Tuning a minibinder against an EthD family reductase

The surface covered by this binder consisted of a short helix rich in glycine and alanine, a loop studded with methionines, and the beginning of a strand. It belongs to an EthD family reductase from a Deltaproteobacteria bacterium. The binder, 94 residues long, met it mainly with its second and third helices.

Target sequence: MATHRLIVFTEPMPGREDEYNKWYDEVHLKEVLEVDGFVAAQRFELSETQAAVGGEPAEPPSRFMAIYEIEADDAQKVLDGLGASAGTMNMSDAMNMAEAKAFAFTAIGPRVLST

Starting binder: GVEEIRELMKEASELLKKLKKELKKDKDLSFASFFMRGFIKLMFELFREFFELAGGGEDEEDFEKLAKRFKKLIKNVRQLYEQVVEYKRERERQ

Here is the predicted structure of the unmutated complex.
């Protein structure tokens, strides 16, 4: 069984940030975690602090990002399940779904912790 | 009942065809295309469930549950479709 992360970049529709955040936190994360293979989720907002050298930081994909943890032998099957399950989720139109971007990464080594 | 689900099947099919046309070969909308493909897969799974229920003598409660799932799918497809159309309109203005 392999470990994956799905990194999802989204934005609220203009003027609907509070609605988008409330829906995401209270409804959406739970529905995604019901999909087979998803085991955890955490949402992030773009930090004010960035690693920039010489002045120009790279433009981020979005202000908001979610990391979903996936445990599965077949990550494509998990993602296919997400795509189909989304058809019956309580999707909010406060999220800009059309411009959303996501990337799946597979672990190539163990977690390394500080000592 | 059966007639309601037949109408929902037509509506879902027509809406997904419209969405597919809008997303065809559009690099900027690749994640929207991912959801569209998932929605199409779900639609065909619901078609299969309908035909199994209609052929098997199941009760009205089963048809009601299926209709609810079709309605949710249609709502989610419509929301995505409207956002895709608006995104493309805004992109063309720039």
């Amino acid at each position: 069984m392999a470990t994956h992360r799905l990194i999802v970049f989204t934005e609220p529709m203009p003027g609907r940030e509070d609605e988008y955040n409330k829906w995401y936190d209270e409804v959406h994360l739970k529905e995604v975690l019901e999909v087979d293979g998803f085991v955890a989720a955490q949402r992030f907002e773009l930090s004010e602090t960035q690693a920039a050298v010489g002045g120009e930081p790279a433009e981020p994909p979005s202000r908001f990002m979610a990391i979903y943890e996936i445990e599965a032998d077949d990550a494509q099957k998990v993602l296919d399940g997400l795509g189909a399950s989304a058809g019956t989720m309580n999707m909010s139109d406060a999220m800009n779904m059309a411009e959303a971007k996501a990337f799946a990464f597979t672990a190539i080594g163990p977690r390394v912790l500080s000592t | 009942g059966v007639e309601e689900i037949r109408e929902l099947m037509k509506e879902a099919s027509e809406l997904l065809k419209k969405l597919k046309k809008e997303l065809k070969k559009d690099k900027d909308l690749s994640f929207a295309s991912f959801f569209m493909r998932g929605f199409i897969k779900l639609m065909f799974e619901l078609f299969r469930e309908f035909f199994e229920l209609a052929g098997g003598g199941e009760d009205e409660e089963d048809f009601e549950k299926l209709a609810k799932r079709f309605k949710k799918l249609i709502k989610n497809v419509r929301q995505l479709y409207e956002q895709v159309v608006e995104y493309k309109r805004e992109r063309e203005r720039q």

Every structure here was generated by a model, and every effect on binding was predicted from those structures rather than measured. At each step a script made mutations in the best binder so far, called the reference, and they were carried forward only if the variant outranked it.

1. G38L and V84Q changed two marginal contacts: binder Gly38 grazed target Gly83 and Ala84, and binder Val84 grazed target Ala98. Predicted affinity was far lower, and the variant could not be placed reliably on the target. Leucine may have needed more room than the target helix allowed, though the mutations were not tested separately.

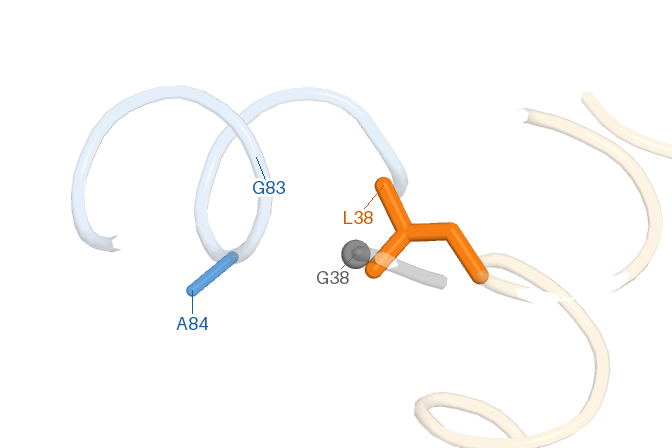
G38L beside target Gly83 and Ala84, with the old side chain in gray, the new one in orange and target residues in blue. Dashes in these pictures mark polar contacts in a single prediction; the description keeps to bonds found in a majority of the models.

2. K41R and K72S replaced binder Lys41, which brushed target Asp80, and binder Lys72, which lay against target Thr88 and hydrogen-bonded to Asn90. Predicted binding was essentially unchanged, so the reference stayed. The arginine formed a salt bridge with target Asp80, while the serine kept the Thr88 contact and bonded to the Gly87 backbone. Gains and losses may have cancelled.

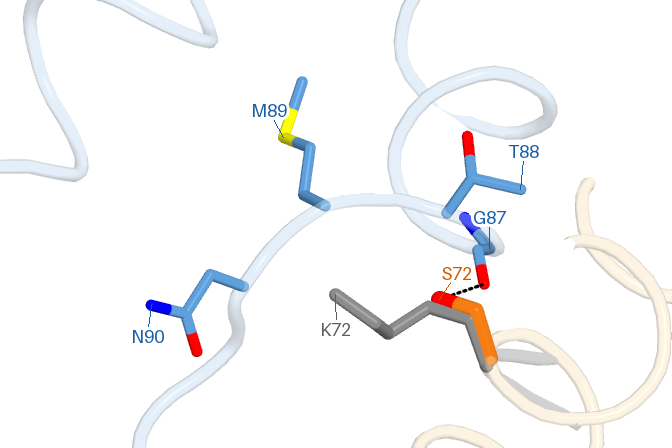
K72S with target Gly87, Thr88, Met89 and Asn90.

3. F34K, F39M and K72E came together. Binder Phe34 had rested on target Leu79 and Gly83, binder Phe39 on target Ala86 and Gly87, and binder Lys72 on target Thr88. The trio was predicted to diminish binding sharply. The new lysine found no steady partner, and the methionine and glutamate only skimmed the target. Losing two rings that covered the target helix is a likely cause.

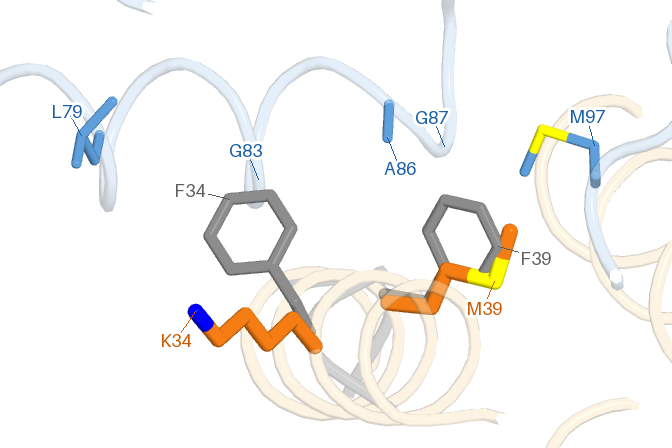
F39M and F34K near target Leu79, Gly83, Ala86 and Gly87.

4. F39L removed the ring over target Ala86 and Gly87, and Q79T shortened a glutamine that bonded to the backbone of target Met91 and touched Asp93. Modelled affinity fell a long way. The leucine retained only target Ala86 and the threonine only Asp93, suggesting that the smaller side chains could not reach far enough.

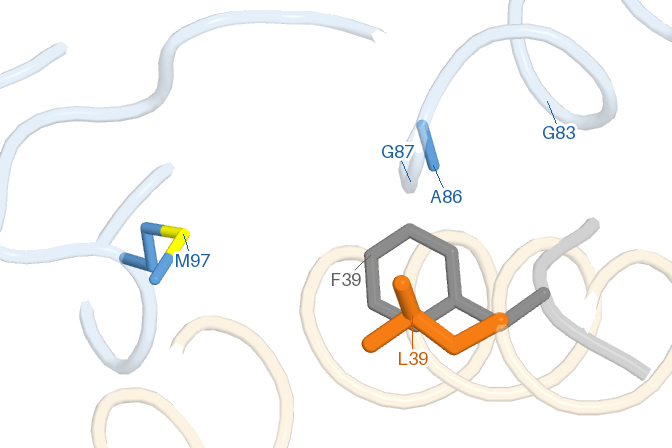
F39L with target Gly83, Ala86, Gly87 and Met97.

5. L29K, F31E and Q83L altered one end of the interface. Binder Leu29 had touched target Ala98, binder Phe31 had covered the target strand from Ala100 to Ala102, and binder Gln83 had bonded to the target backbone at Met95, Met97 and Ala98. Expected binding was much weaker, with no dependable model of the complex. Putting charges at nonpolar contacts while removing a hydrogen-bonding amide probably mismatched the chemistry in both directions.

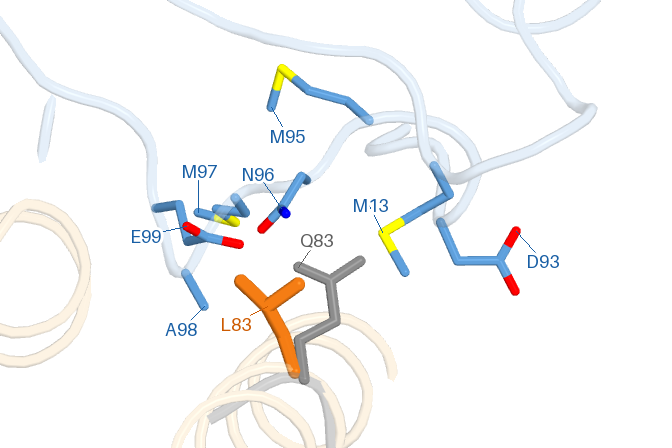
Q83L laid onto the reference pose, near target Met95, Met97 and Ala98.

6. F34L, L42Y and L80F changed side chains that had rested, respectively, on target Leu79 and Gly83, on Ala84 and Gly87, and on Met97. The result was a large drop in predicted affinity. Binder Leu34 hardly reached its old partners, the tyrosine shifted to target Gly87 and Thr88, and the new phenylalanine stayed on Met97. Other contacts with the target's helix and loop vanished, so the redistributed bulk may have unseated the binder.

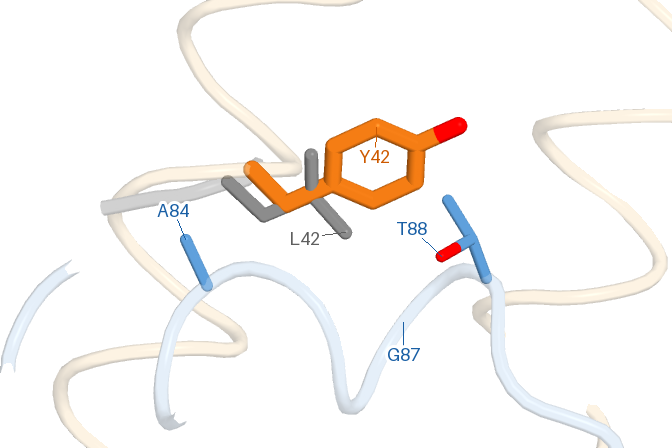
L42Y beside target Ala84, Gly87 and Thr88.

7. F31L, L42N and K72Q replaced the ring on the target strand, the leucine on target Ala84 and Gly87, and the lysine at target Thr88 and Asn90. Together they were predicted to diminish binding. Binder Leu31 kept the strand contacts, the asparagine bonded to the target backbone at Ala84 and Gly87, and the glutamine lay along target Thr88 and Met89, bonding to the latter's backbone. The new hydrogen bonds apparently did not repay the lost nonpolar surface.

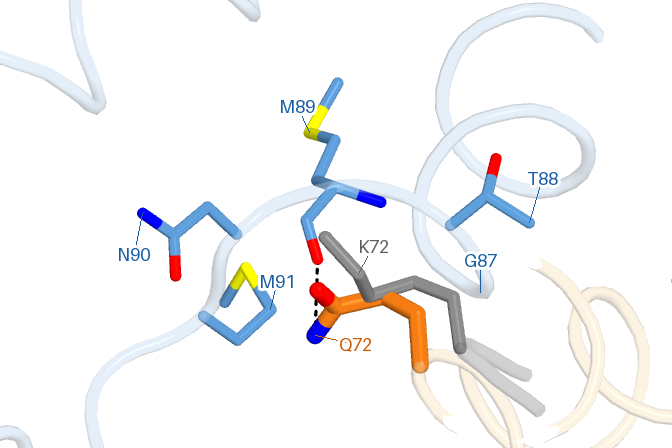
K72Q with the target stretch from Gly87 to Met91.

8. A32W enlarged an alanine that just reached target Ala98. N76Y replaced an asparagine that bonded to the target backbone at Ala86, Gly87 and Met89 and leaned on Met91. Computed affinity plunged, and no trustworthy pose emerged. Tyrosine probably could not reproduce the compact amide's bonds at the end of the target helix, and either large ring could have crowded the interface.

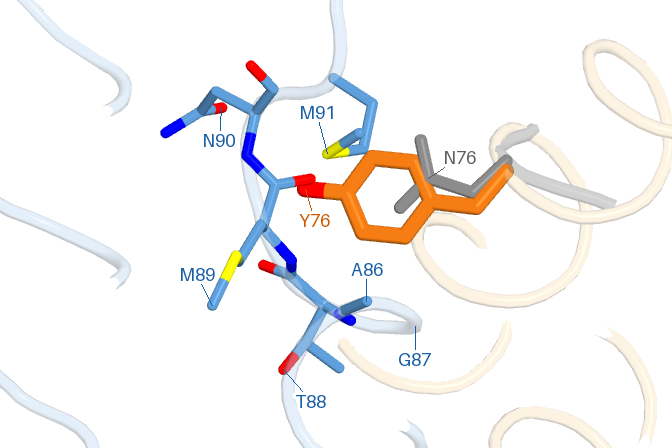
N76Y laid onto the reference pose, with target residues Ala86 to Met91.

9. A32L, F34W and L73F enlarged binder Ala32, near target Ala98; binder Phe34, on target Leu79 and Gly83; and binder Leu73, whose backbone bonded to that of target Gly87. Predicted affinity was lower. The new leucine reached target Met97, but the tryptophan covered only Leu79, and the phenylalanine touched Gly87 without the backbone bond. The extra bulk may have spoiled the fit against the helix.

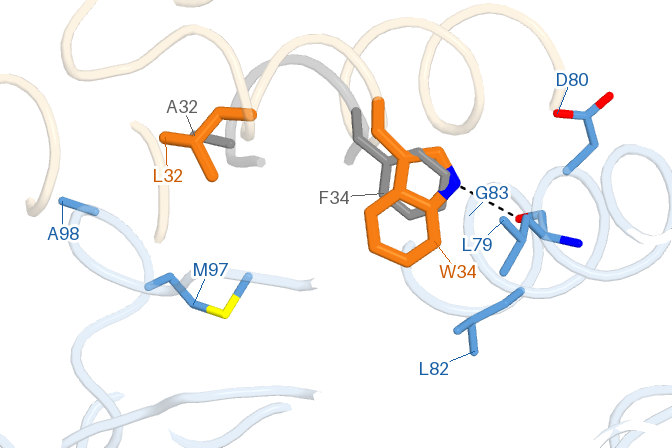
F34W and A32L near target Leu79, Gly83, Met97 and Ala98.

10. K72Q, Q79M and Y87F ran along the binder's third helix, where the old residues met target Thr88 and Asn90, Met91 and Asp93, and Glu99, respectively. Predicted binding held about level, and the variant was not kept. The glutamine again bonded to the backbone of target Met89, the methionine spread over Met91, Ser92 and Asp93, and the phenylalanine stayed on Glu99. At binder position 79, packing seemed able to stand in for a hydrogen bond.

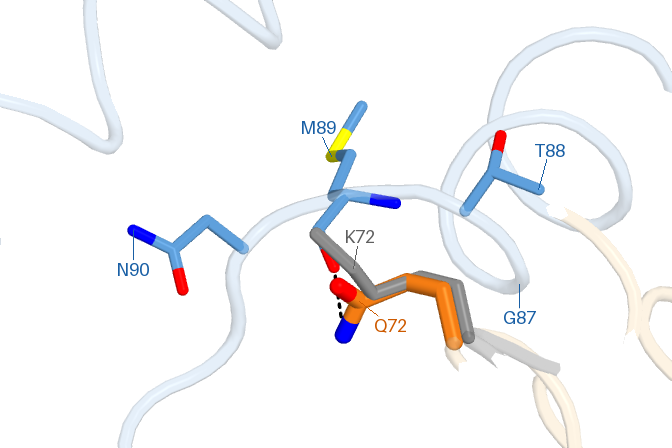
K72Q next to target Gly87, Thr88, Met89 and Asn90.

11. L42Y and L73F put rings in place of the leucine on target Ala84 and Gly87 and the leucine whose backbone bonded to Gly87. The pair was predicted to diminish binding. The tyrosine added target Thr88 to the old contacts, while the phenylalanine touched Gly87 but lost the bond. Contacts also grew elsewhere, so they do not readily explain the decline.

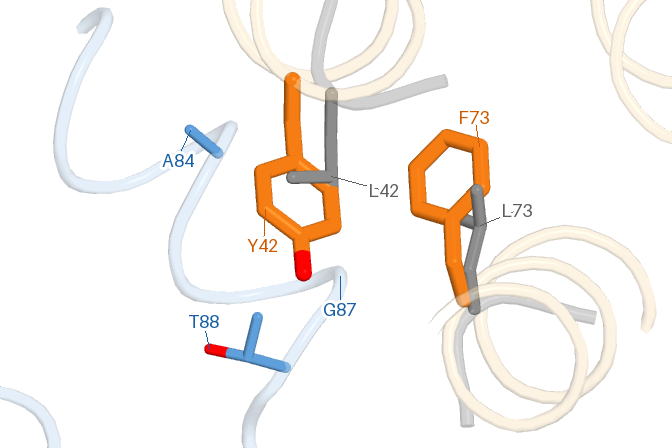
L42Y and L73F around target Ala84, Gly87 and Thr88.

12. L42M and K72Q changed the leucine on target Ala84 and Gly87 and the lysine at target Thr88 and Asn90. Predicted affinity was higher, and this variant became the reference. Binder Met42 settled on target Ala84 and Thr88, while binder Gln72 lay against target Thr88 and Met89 and bonded to the Met89 backbone. Binder Lys41 gained a contact with target Ala84, although binder Leu73 lost its backbone bond. A flexible nonpolar chain may suit this shallow surface, but neither mutation was tested alone.

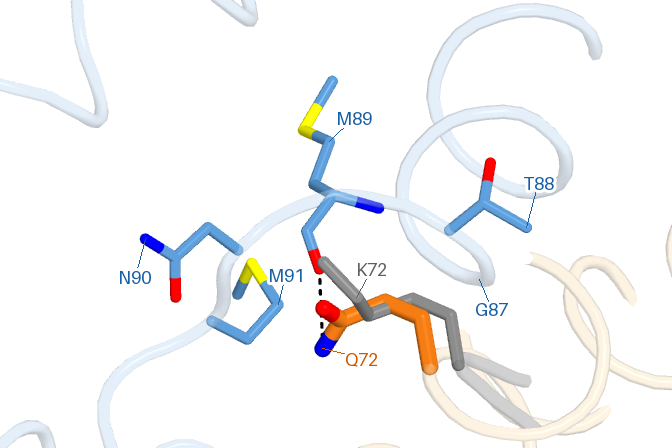
K72Q alongside target Thr88, Met89, Asn90 and their neighbours.

13. F34Y added a hydroxyl to the ring on target Leu79 and Gly83, and R69K replaced an arginine in glancing contact with target Thr88. There was no appreciable change in predicted binding, so neither was retained. The tyrosine kept the ring's contacts and bonded to the backbone of both partners, while the lysine remained peripheral. The new bonds may merely have replaced bonds to water.

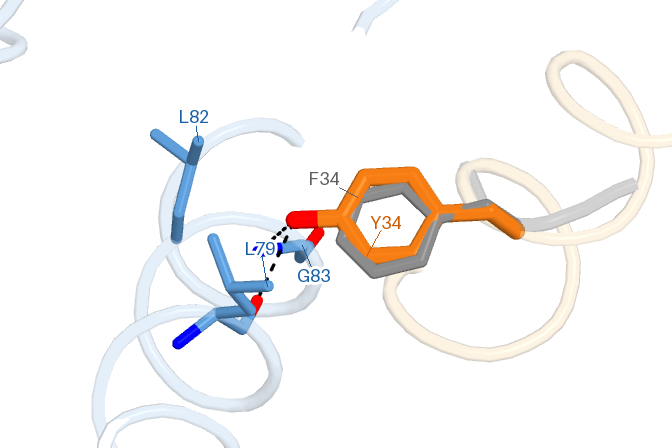
F34Y with target Leu79, Leu82 and Gly83.

14. F34Y, again at the ring on target Leu79 and Gly83, was joined by M42L, reverting the methionine on target Ala84 and Thr88, and G56E, at a glycine with no lasting target contact. Modelled affinity went down. The tyrosine bonded as before, the glutamate found no partner, and the leucine touched target Ala84, Gly87 and Thr88, while binder Lys41 lost target Ala84. Since F34Y had been tolerated in step 13, giving up the methionine is the likeliest cause.

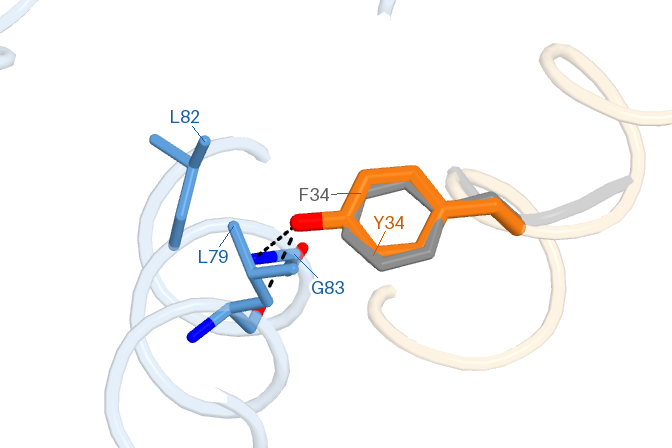
F34Y facing target Leu79, Leu82 and Gly83.

15. M42Y, L80Y and Y87H replaced side chains lying, respectively, on target Ala84 and Thr88, on Met97 and Ala98, and on Glu99. They were predicted to diminish binding greatly. Binder Tyr42 moved to target Gly87 and Thr88, binder Tyr80 met target Met91 and Met97, and the histidine touched target Ala98 and Glu99. Binder Lys41, Gln72 and Leu73 all lost contacts, suggesting that the new rings disturbed their neighbours' fit.

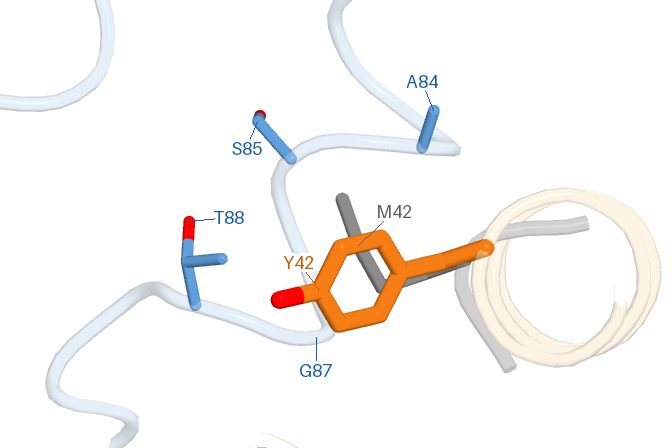
M42Y near target Ala84, Ser85, Gly87 and Thr88.

16. K18A trimmed a lysine on the binder's first helix that had no stable contact with the target, and Y87F removed the hydroxyl from the ring on target Glu99. Predicted affinity stayed about where it was, as did the reference. The alanine remained out of contact and the phenylalanine still lay on Glu99, so the hydroxyl appeared dispensable.

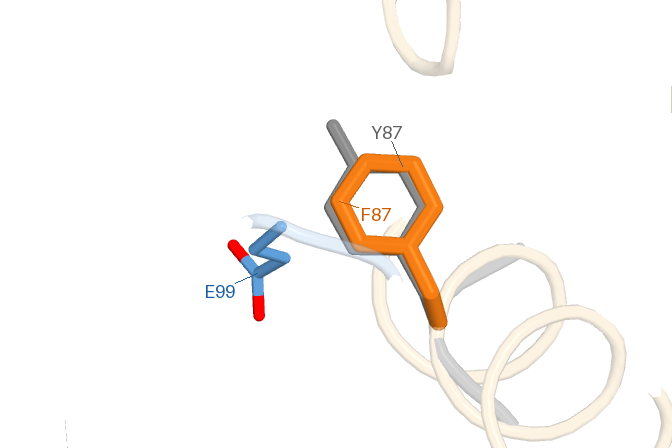
Y87F beside target Glu99.

17. F39V shrank the side chain that now covered target Ala86, Gly87 and Met97, while L73F enlarged one resting on Gly87. Far weaker binding was predicted. The valine and the new phenylalanine each touched only target Gly87. Valine was probably too short to span the target's helix and loop, and the added ring nearby did not appear to compensate.

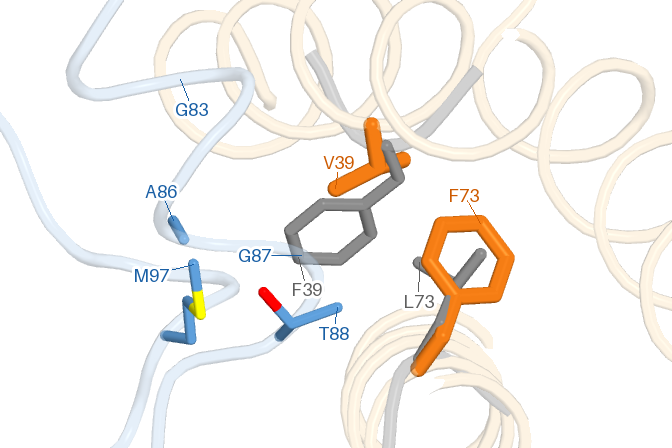
F39V and L73F with target Ala86, Gly87, Thr88 and Met97.

18. F39K, L80Y and Y87N changed the ring on target Ala86, Gly87 and Met97, the leucine on target Met97 and Ala98, and the ring on target Glu99. Computed affinity was much lower, and the binder's position became uncertain. A charge in the nonpolar site of binder Phe39 would plausibly be costly, though the other mutations may have contributed.

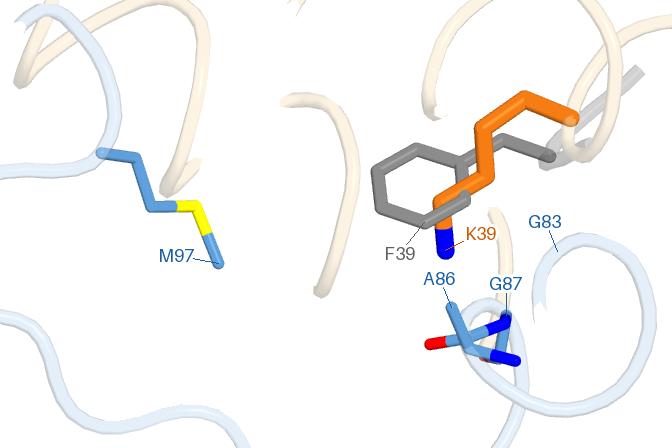
F39K near target Gly83, Ala86, Gly87 and Met97.

19. F34Y, F35L and Q79M changed the ring on target Leu79 and Gly83, the ring on target Ala86 and Met97, and the glutamine at target Met91 and Asp93. The combination was predicted to boost binding and became the reference. Binder Tyr34 again added backbone bonds to its packing, binder Leu35 kept target Met97, and binder Met79 contacted target Met91, Asp93 and Met97. F34Y and Q79M had each appeared in neutral variants, so the gain may have come from F35L or from the leucine and methionine fitting together around Met97.

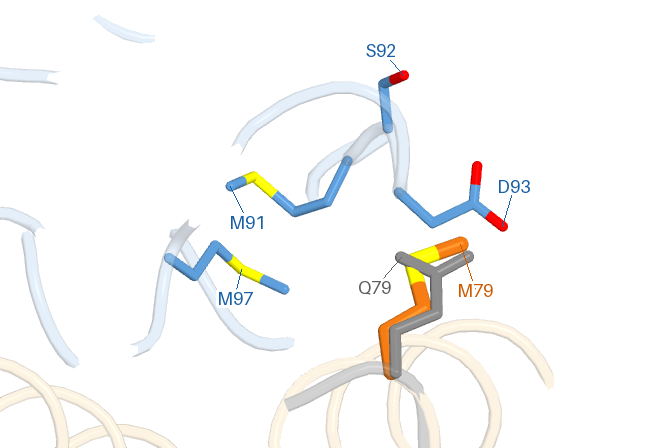
Q79M with target Met91, Ser92, Asp93 and Met97.

The best design overall was the one from step 19, carrying L42M and K72Q together with F34Y, F35L and Q79M. Its predicted affinity was higher than that of the starting binder, and its interface was modelled with confidence.

Final binder: GVEEIRELMKEASELLKKLKKELKKDKDLSFASYLMRGFIKMMFELFREFFELAGGGEDEEDFEKLAKRFKQLIKNVRMLYEQVVEYKRERERQ

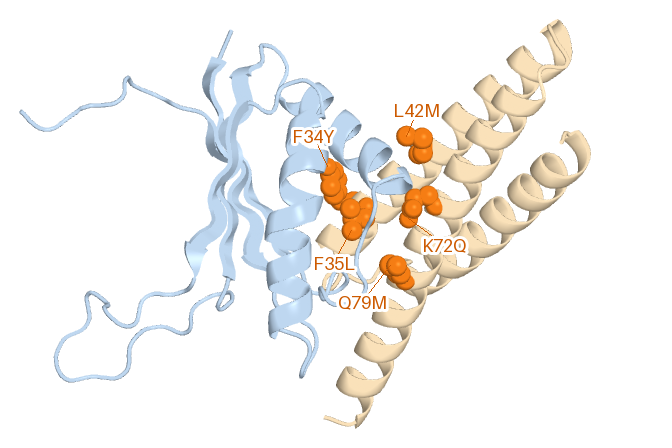
The final complex, with the target in pale blue, the binder in pale orange and the side chains that differ from the start as orange spheres.

What does this target want from a binder? Over the small residues of the target helix, the predictions favor close, largely nonpolar cover: phenylalanine or tyrosine at binder position 34, phenylalanine at 39 and methionine at 42. Around target Met91 and Met97 they favor the binder's combination of Leu35, Met79 and Leu80. Binder Phe31 covers the target strand, and either tyrosine or phenylalanine at binder position 87 serves against target Glu99.

Where the target exposes its backbone, the predictions favor amide side chains, namely binder Gln72, Asn76 and Gln83. Variants that replaced either of the last two lost a reliable pose. Extra hydrogen bonds or salt bridges, however, did not guarantee higher predicted affinity.

The predictions argue against replacing binder Phe39, placing charges at binder positions 29, 31 or 34, and putting aromatic rings at 42, 73, 76 or 80. They also suggest caution about enlarging binder Gly38. Because every step combined mutations, these preferences are inferences, and they are firmest where a pattern recurred, as at binder positions 39, 42, 73 and 80.